The target was a bacterial rubrerythrin diiron-binding domain-containing protein.

Target sequence: MPMAVNVKTGETILNAIKAEMEGRDFYLAAAQKVRNPLVRRRLLGLADDEMEHRNTLSRLYWAQTGMEPGEAKSENREGVDPDVARMSMENILLLAMENEKNAAKVYDEMAGKADDARARGFLEYLADMERGHYEILSNELDLIKSRPGWENQEIEN

Starting minibinder sequence: MSRWERKFEALSEEEKRQALDLGEEALRAIFGPLADDGSDPLSLFSESERISFAAFQYKRYVAAAAR

All structures and binding outcomes described here were predicted computationally rather than measured.

## Mutant 1: L44W, F45S, E49R

The starting design served as the first template, the best design so far to which mutations were applied. L44W and F45S altered loop residues that lay against target R59 and F122, respectively, while E49R replaced a glutamate hydrogen-bonded to target Y125. Predicted recognition of the target was poorer, and the template was kept. W44 still met target R59 and R49 formed salt bridges with target D49 and E52, but S45 only grazed target E52. The new charge pairing apparently could not offset the other changes.

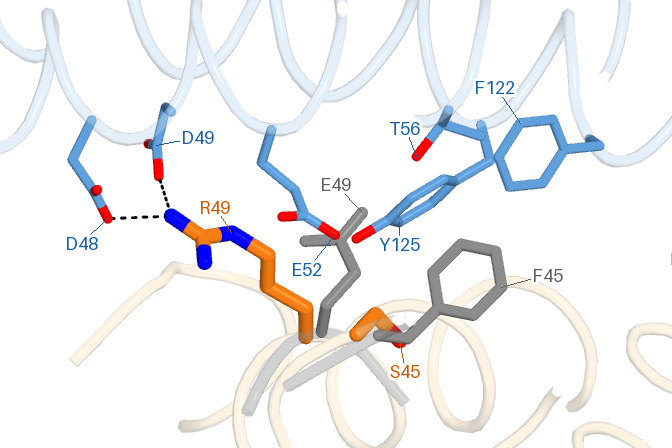
E49R and F45S, with old side chains in gray, new ones in orange, and target residues including D49, E52, F122 and Y125 in blue. Only one of the repeated predictions is pictured each time, with dashes for its possible hydrogen bonds; some don't hold up in repeat predictions, and the text doesn't count them.

## Mutant 2: E49Q

E49Q neutralized the same glutamate, which touched target Y125 and lay near the like charge of target E52. The mutant was expected to roughly equal the template in binding and was not retained. Q49 rested against target E52 instead of Y125, so relief of repulsion may have been balanced by lost contact.

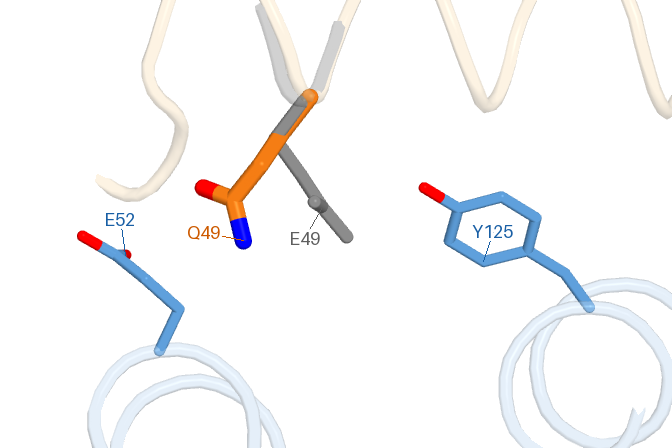
E49Q beside target E52 and Y125.

## Mutant 3: A29R, F53L, R60Y

A29R, F53L and R60Y replaced an alanine beside target R118, a phenylalanine against target F122 and Y125, and an arginine paired with target E124. Modelled binding was judged far worse than the template's. The binder could not be placed reliably, leaving no contacts to interpret. Repulsion between R29 and target R118 was one possible cause.

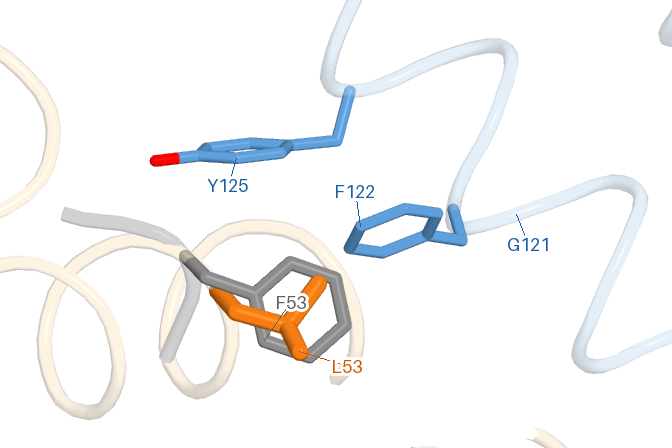
F53L with target G121, F122 and Y125.

## Mutant 4: S2N, A29V, G32A

S2N, A29V and G32A changed a serine that brushed target M129, the alanine against target R118, and a glycine without a consistent partner. Predicted recognition was better, and this mutant became the template. The new residues had the same partners as the old. Elsewhere, binder P33 reached target A63, and the binder's L44 backbone and E49 gained hydrogen bonds to target R59 and T56, respectively, although binder F31 left target T56 and binder F45 left target F122. Alanine may have steadied helix 2 better than glycine, but no mutation could be credited individually.

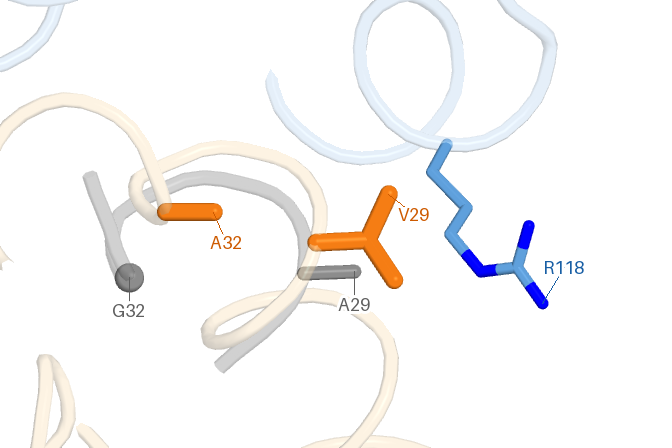
A29V and G32A with target R118.

## Mutant 5: L34I, L44E, E49G

L34I altered a leucine touching target R59, W62 and A63, L44E another beside target R59, and E49G the glutamate at target E52 and T56. The mutant was expected to bind about as well as the template, which was kept. I34 moved to target T65 and E44 to target N55 and T56, while G49 made little contact. New interactions, including binder S39 with target R59 and binder F45 with target F122, may have compensated.

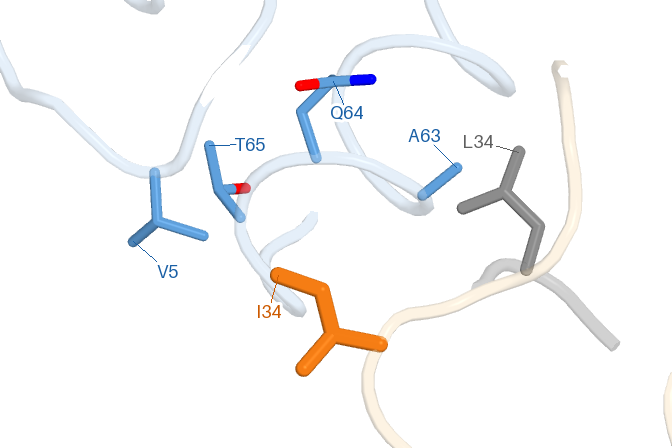
L34I near target A63, Q64 and T65, with the old binder superimposed on the new pose.

## Mutant 6: E47R

E47R reversed the charge of a helix 3 residue that had no persistent target contact. Computed binding was judged equivalent, and the template stayed. R47 likewise found no partner, which probably explained the tolerance. The hydrogen bond from binder E49 to target T56 disappeared without evident cost.

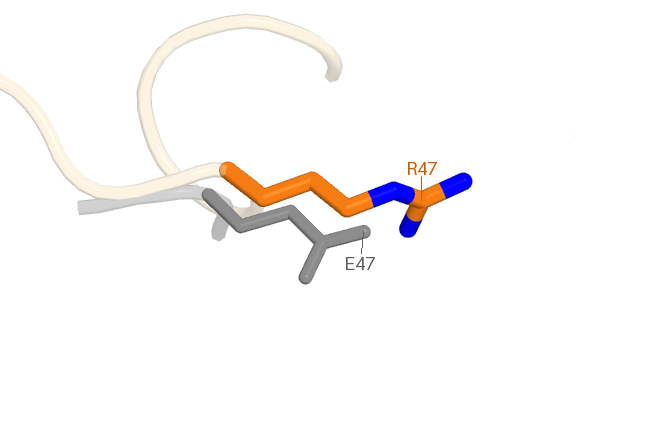
E47R, with no target residue near enough to be drawn.

## Mutant 7: V29D

V29D put an acid in place of the valine lying against target R118. Predicted recognition was intact but no better, so valine was retained. D29 and binder E25 both formed salt bridges with target R118, but D29 also approached target D116, and attraction and repulsion may have cancelled.

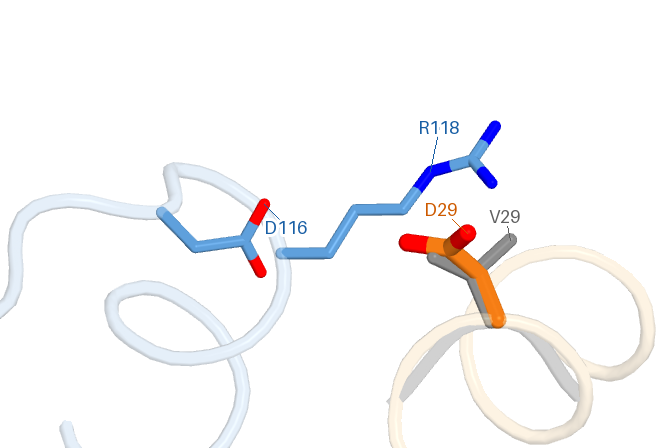
V29D with target D116 and R118.

## Mutant 8: P33V

P33V replaced the helix 2 proline that rested on target A63. The mutant was expected to fall short of the template in binding and was discarded. V33 still touched target A63, whereas binder L34 no longer did. The contacts explained little, though proline's constrained backbone may have helped to shape this part of the binder.

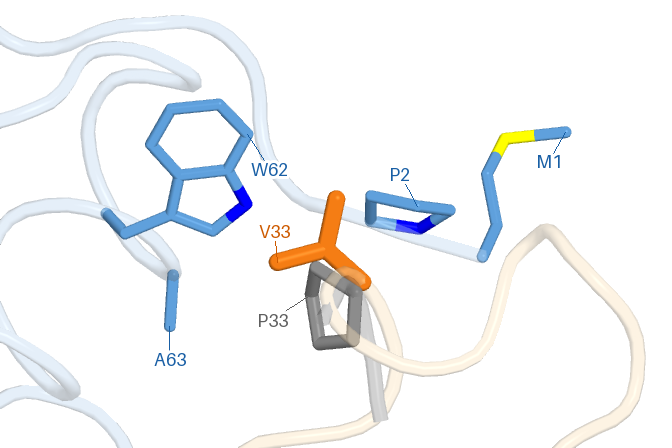
P33V near target W62 and A63.

## Mutant 9: E49Q

E49Q was made again, now in a template whose glutamate touched target E52 and hydrogen-bonded to target T56. Modelled binding was judged equivalent, and the mutation was not adopted. Q49 preserved both interactions without the charge, suggesting that repulsion from target E52 had been a minor burden.

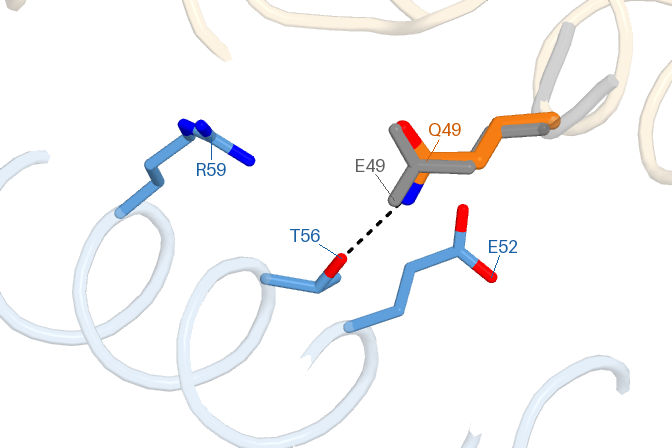
E49Q with target E52, T56 and R59.

## Mutant 10: N2F, R3N, F53V

N2F changed a residue skimming target M129, R3N removed an arginine that held target D128 by a salt bridge and a hydrogen bond to its backbone, and F53V shrank the side chain against target F122 and Y125. Predicted recognition was far poorer than the template's. Neither F2 nor N3 engaged the target, and although V53 kept both aromatic partners, binder S52 lost its hydrogen bond to target Y125. Losing the arginine and reducing bulk at position 53 may both have contributed.

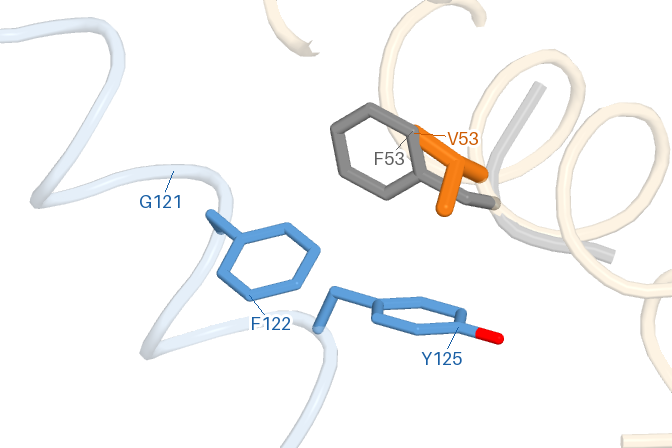
F53V beside target G121, F122 and Y125.

## Mutant 11: R60A

R60A truncated the helix 3 arginine that formed a salt bridge with target E124. The mutant was expected to match the template in binding, and arginine was kept. A60 had no lasting target contact, so the bridge appeared dispensable, as ion pairs often are when water competes for both charges.

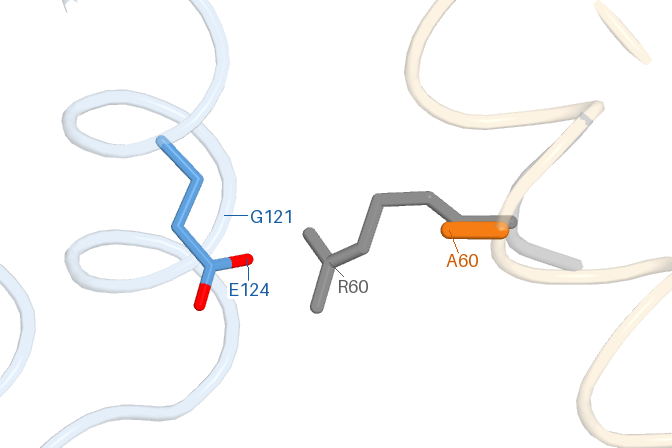
R60A with target G121 and E124.

## Mutant 12: F53L

F53L, this time alone, replaced the ring lying against target F122 and Y125. Computed binding was judged equivalent, leaving the template unchanged. L53 reached both residues, suggesting that a sizeable aliphatic side chain could stand in for an aromatic one. This pointed to the other mutations, or their combination with F53L, as the problem in mutant 3, although the templates differed.

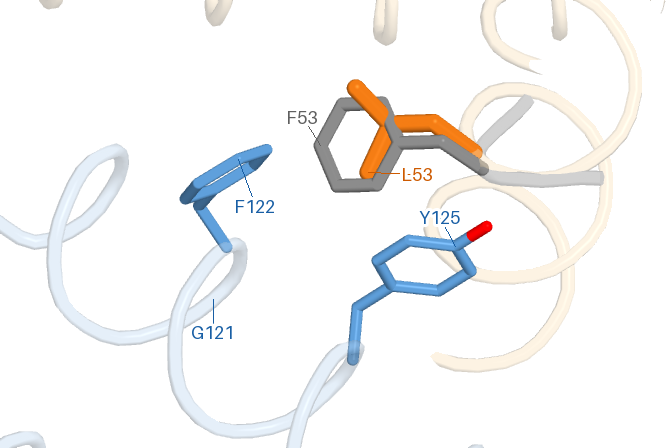
F53L against target G121, F122 and Y125.

## Mutant 13: S52W, F53V, R60T

S52W replaced the serine hydrogen-bonded to target Y125, F53V the ring against target F122 and Y125, and R60T the partner of target E124. Recognition was predicted to be much poorer than the template's. W52 touched target Y125 without a hydrogen bond, V53 retained only target F122, and T60 was disengaged. Binder R3 also lost its hydrogen bond to the target D128 backbone. Since R60A had been tolerated, disruption around target Y125 seemed the likelier cause.

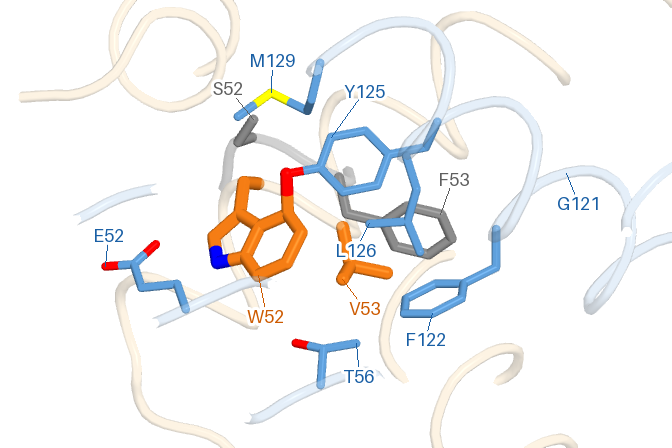
S52W and F53V among target residues including F122, Y125 and M129.

## Mutant 14: L27K, E49R, R60D

L27K placed a charge where leucine met target F122, while E49R and R60D reversed charges beside target E52 and E124, respectively. The mutant was expected to fall far short of the template in binding. No reliable arrangement of the complex emerged, so the cause remained uncertain. Lysine in a hydrophobic patch and aspartate near target E124 were both plausible liabilities.

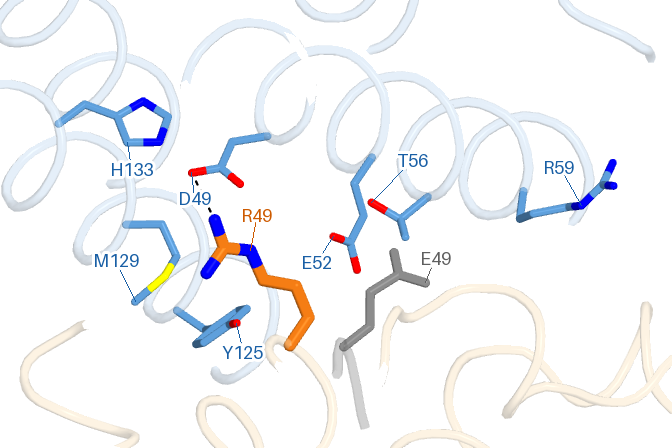
E49R with target residues including D49, E52, T56 and Y125.

## Mutant 15: L44D

L44D changed the loop leucine that leaned on target R59 and hydrogen-bonded to it through the backbone. Modelled binding was judged equivalent, and leucine was retained. D44 kept both interactions, while binder L34 shifted from target R59 and W62 toward T65. A backbone bond needs no particular side chain, which may have accounted for the tolerance.

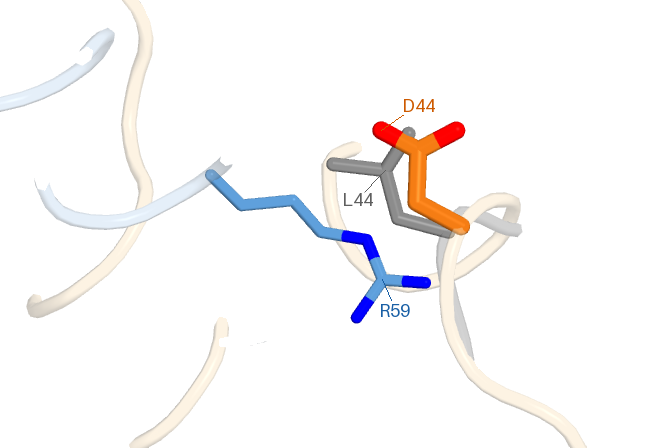
L44D beside target R59.

## Mutant 16: Q57L

Q57L replaced a helix 3 glutamine that had no stable contact with the target. Predicted recognition was better, and the mutant became the template. L57 settled against target G121, binder Y61 gained a hydrogen bond to target E124, and binder E25 paired with target R118. Glycine leaves an open patch on a helix surface, which the nonpolar leucine probably covered more favorably than glutamine could.

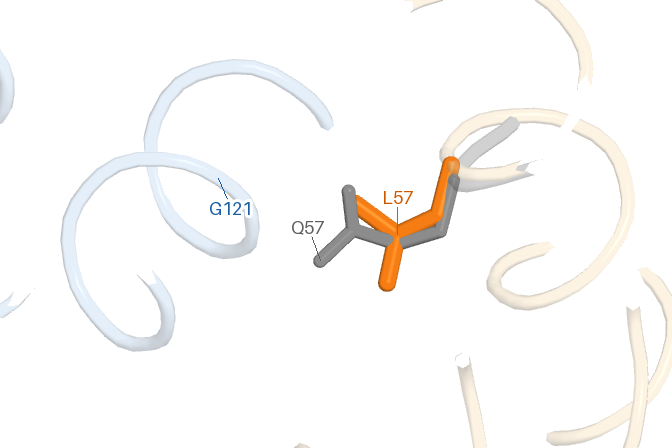
Q57L with target G121.

## Mutant 17: F31G

F31G removed the helix 2 side chain lodged among target R59, L60 and F122. The mutant was expected to bind far less well than the template and was rejected. G31 made no sustained contact, and binder S52 lost its hydrogen bond to target Y125 while binder L57 left target G121. The ring therefore seemed both to fill a hydrophobic site and to help seat the rest of the binder.

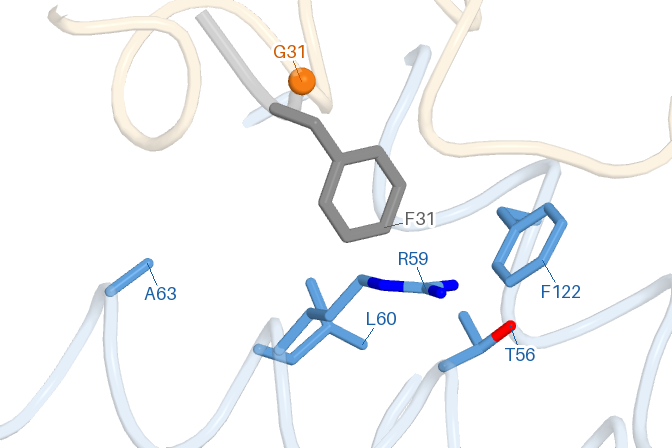
F31G with target T56, R59, L60, A63 and F122.

## Mutant 18: E49H, F53W, L57T

E49H altered the glutamate beside target E52, F53W enlarged the ring against target F122 and Y125, and L57T replaced the leucine covering target G121. Computed binding was judged far worse than the template's. H49 hydrogen-bonded to target Y125 and W53 extended to target G121, but T57 lost contact and binder I30 parted from target F122. Crowding by tryptophan and loss of the leucine were plausible causes that could not be separated.

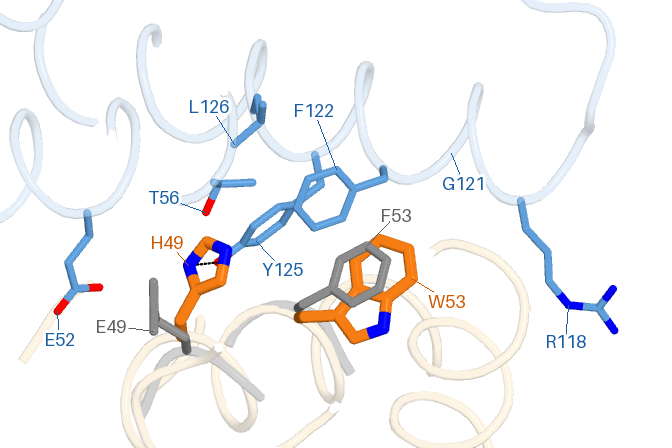
E49H and F53W with target residues including E52, G121, F122 and Y125.

## The resulting design and the target's preferences

The best design was mutant 16, which carried S2N, A29V, G32A and Q57L. Its interface was modelled with confidence, and its predicted binding was far better than that of the starting design.

Final sequence: MNRWERKFEALSEEEKRQALDLGEEALRVIFAPLADDGSDPLSLFSESERISFAAFLYKRYVAAAAR

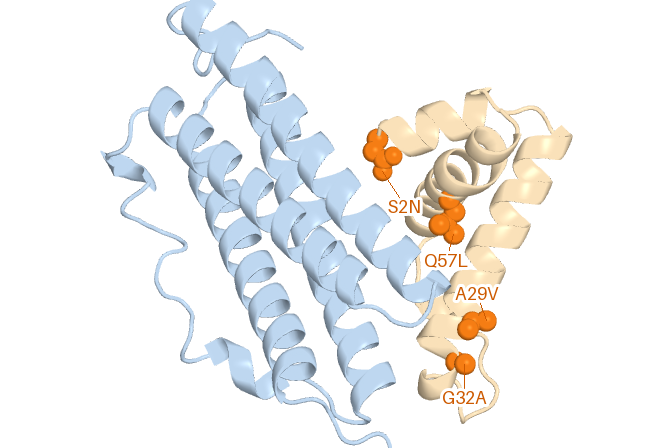
The final complex, with the target in pale blue, the binder in pale orange, and side chains that differ from the start as orange spheres.

The predictions favored a hydrophobic core around target L60, G121, F122 and Y125. Binder F31 was its clearest anchor, accompanied by L27 and I30 against target F122. Binder position 53 accepted phenylalanine or leucine, leucine was preferred to glutamine at 57, and proline to valine at 33. Among polar contacts, the models supported keeping binder S52 for target Y125 and binder R3 for target D128, although these were changed only alongside other residues. Binder positions 44, 47, 49 and 60 each tolerated a single substitution, as did 29 with aspartate, and extra salt bridges alone brought no evident advantage.

The predictions argued most directly against removing the F31 side chain. With less certainty, because the mutations came in combination, they also disfavored valine or tryptophan at binder position 53, bulk at 52, threonine at 57, and positive charge at 27 or 29.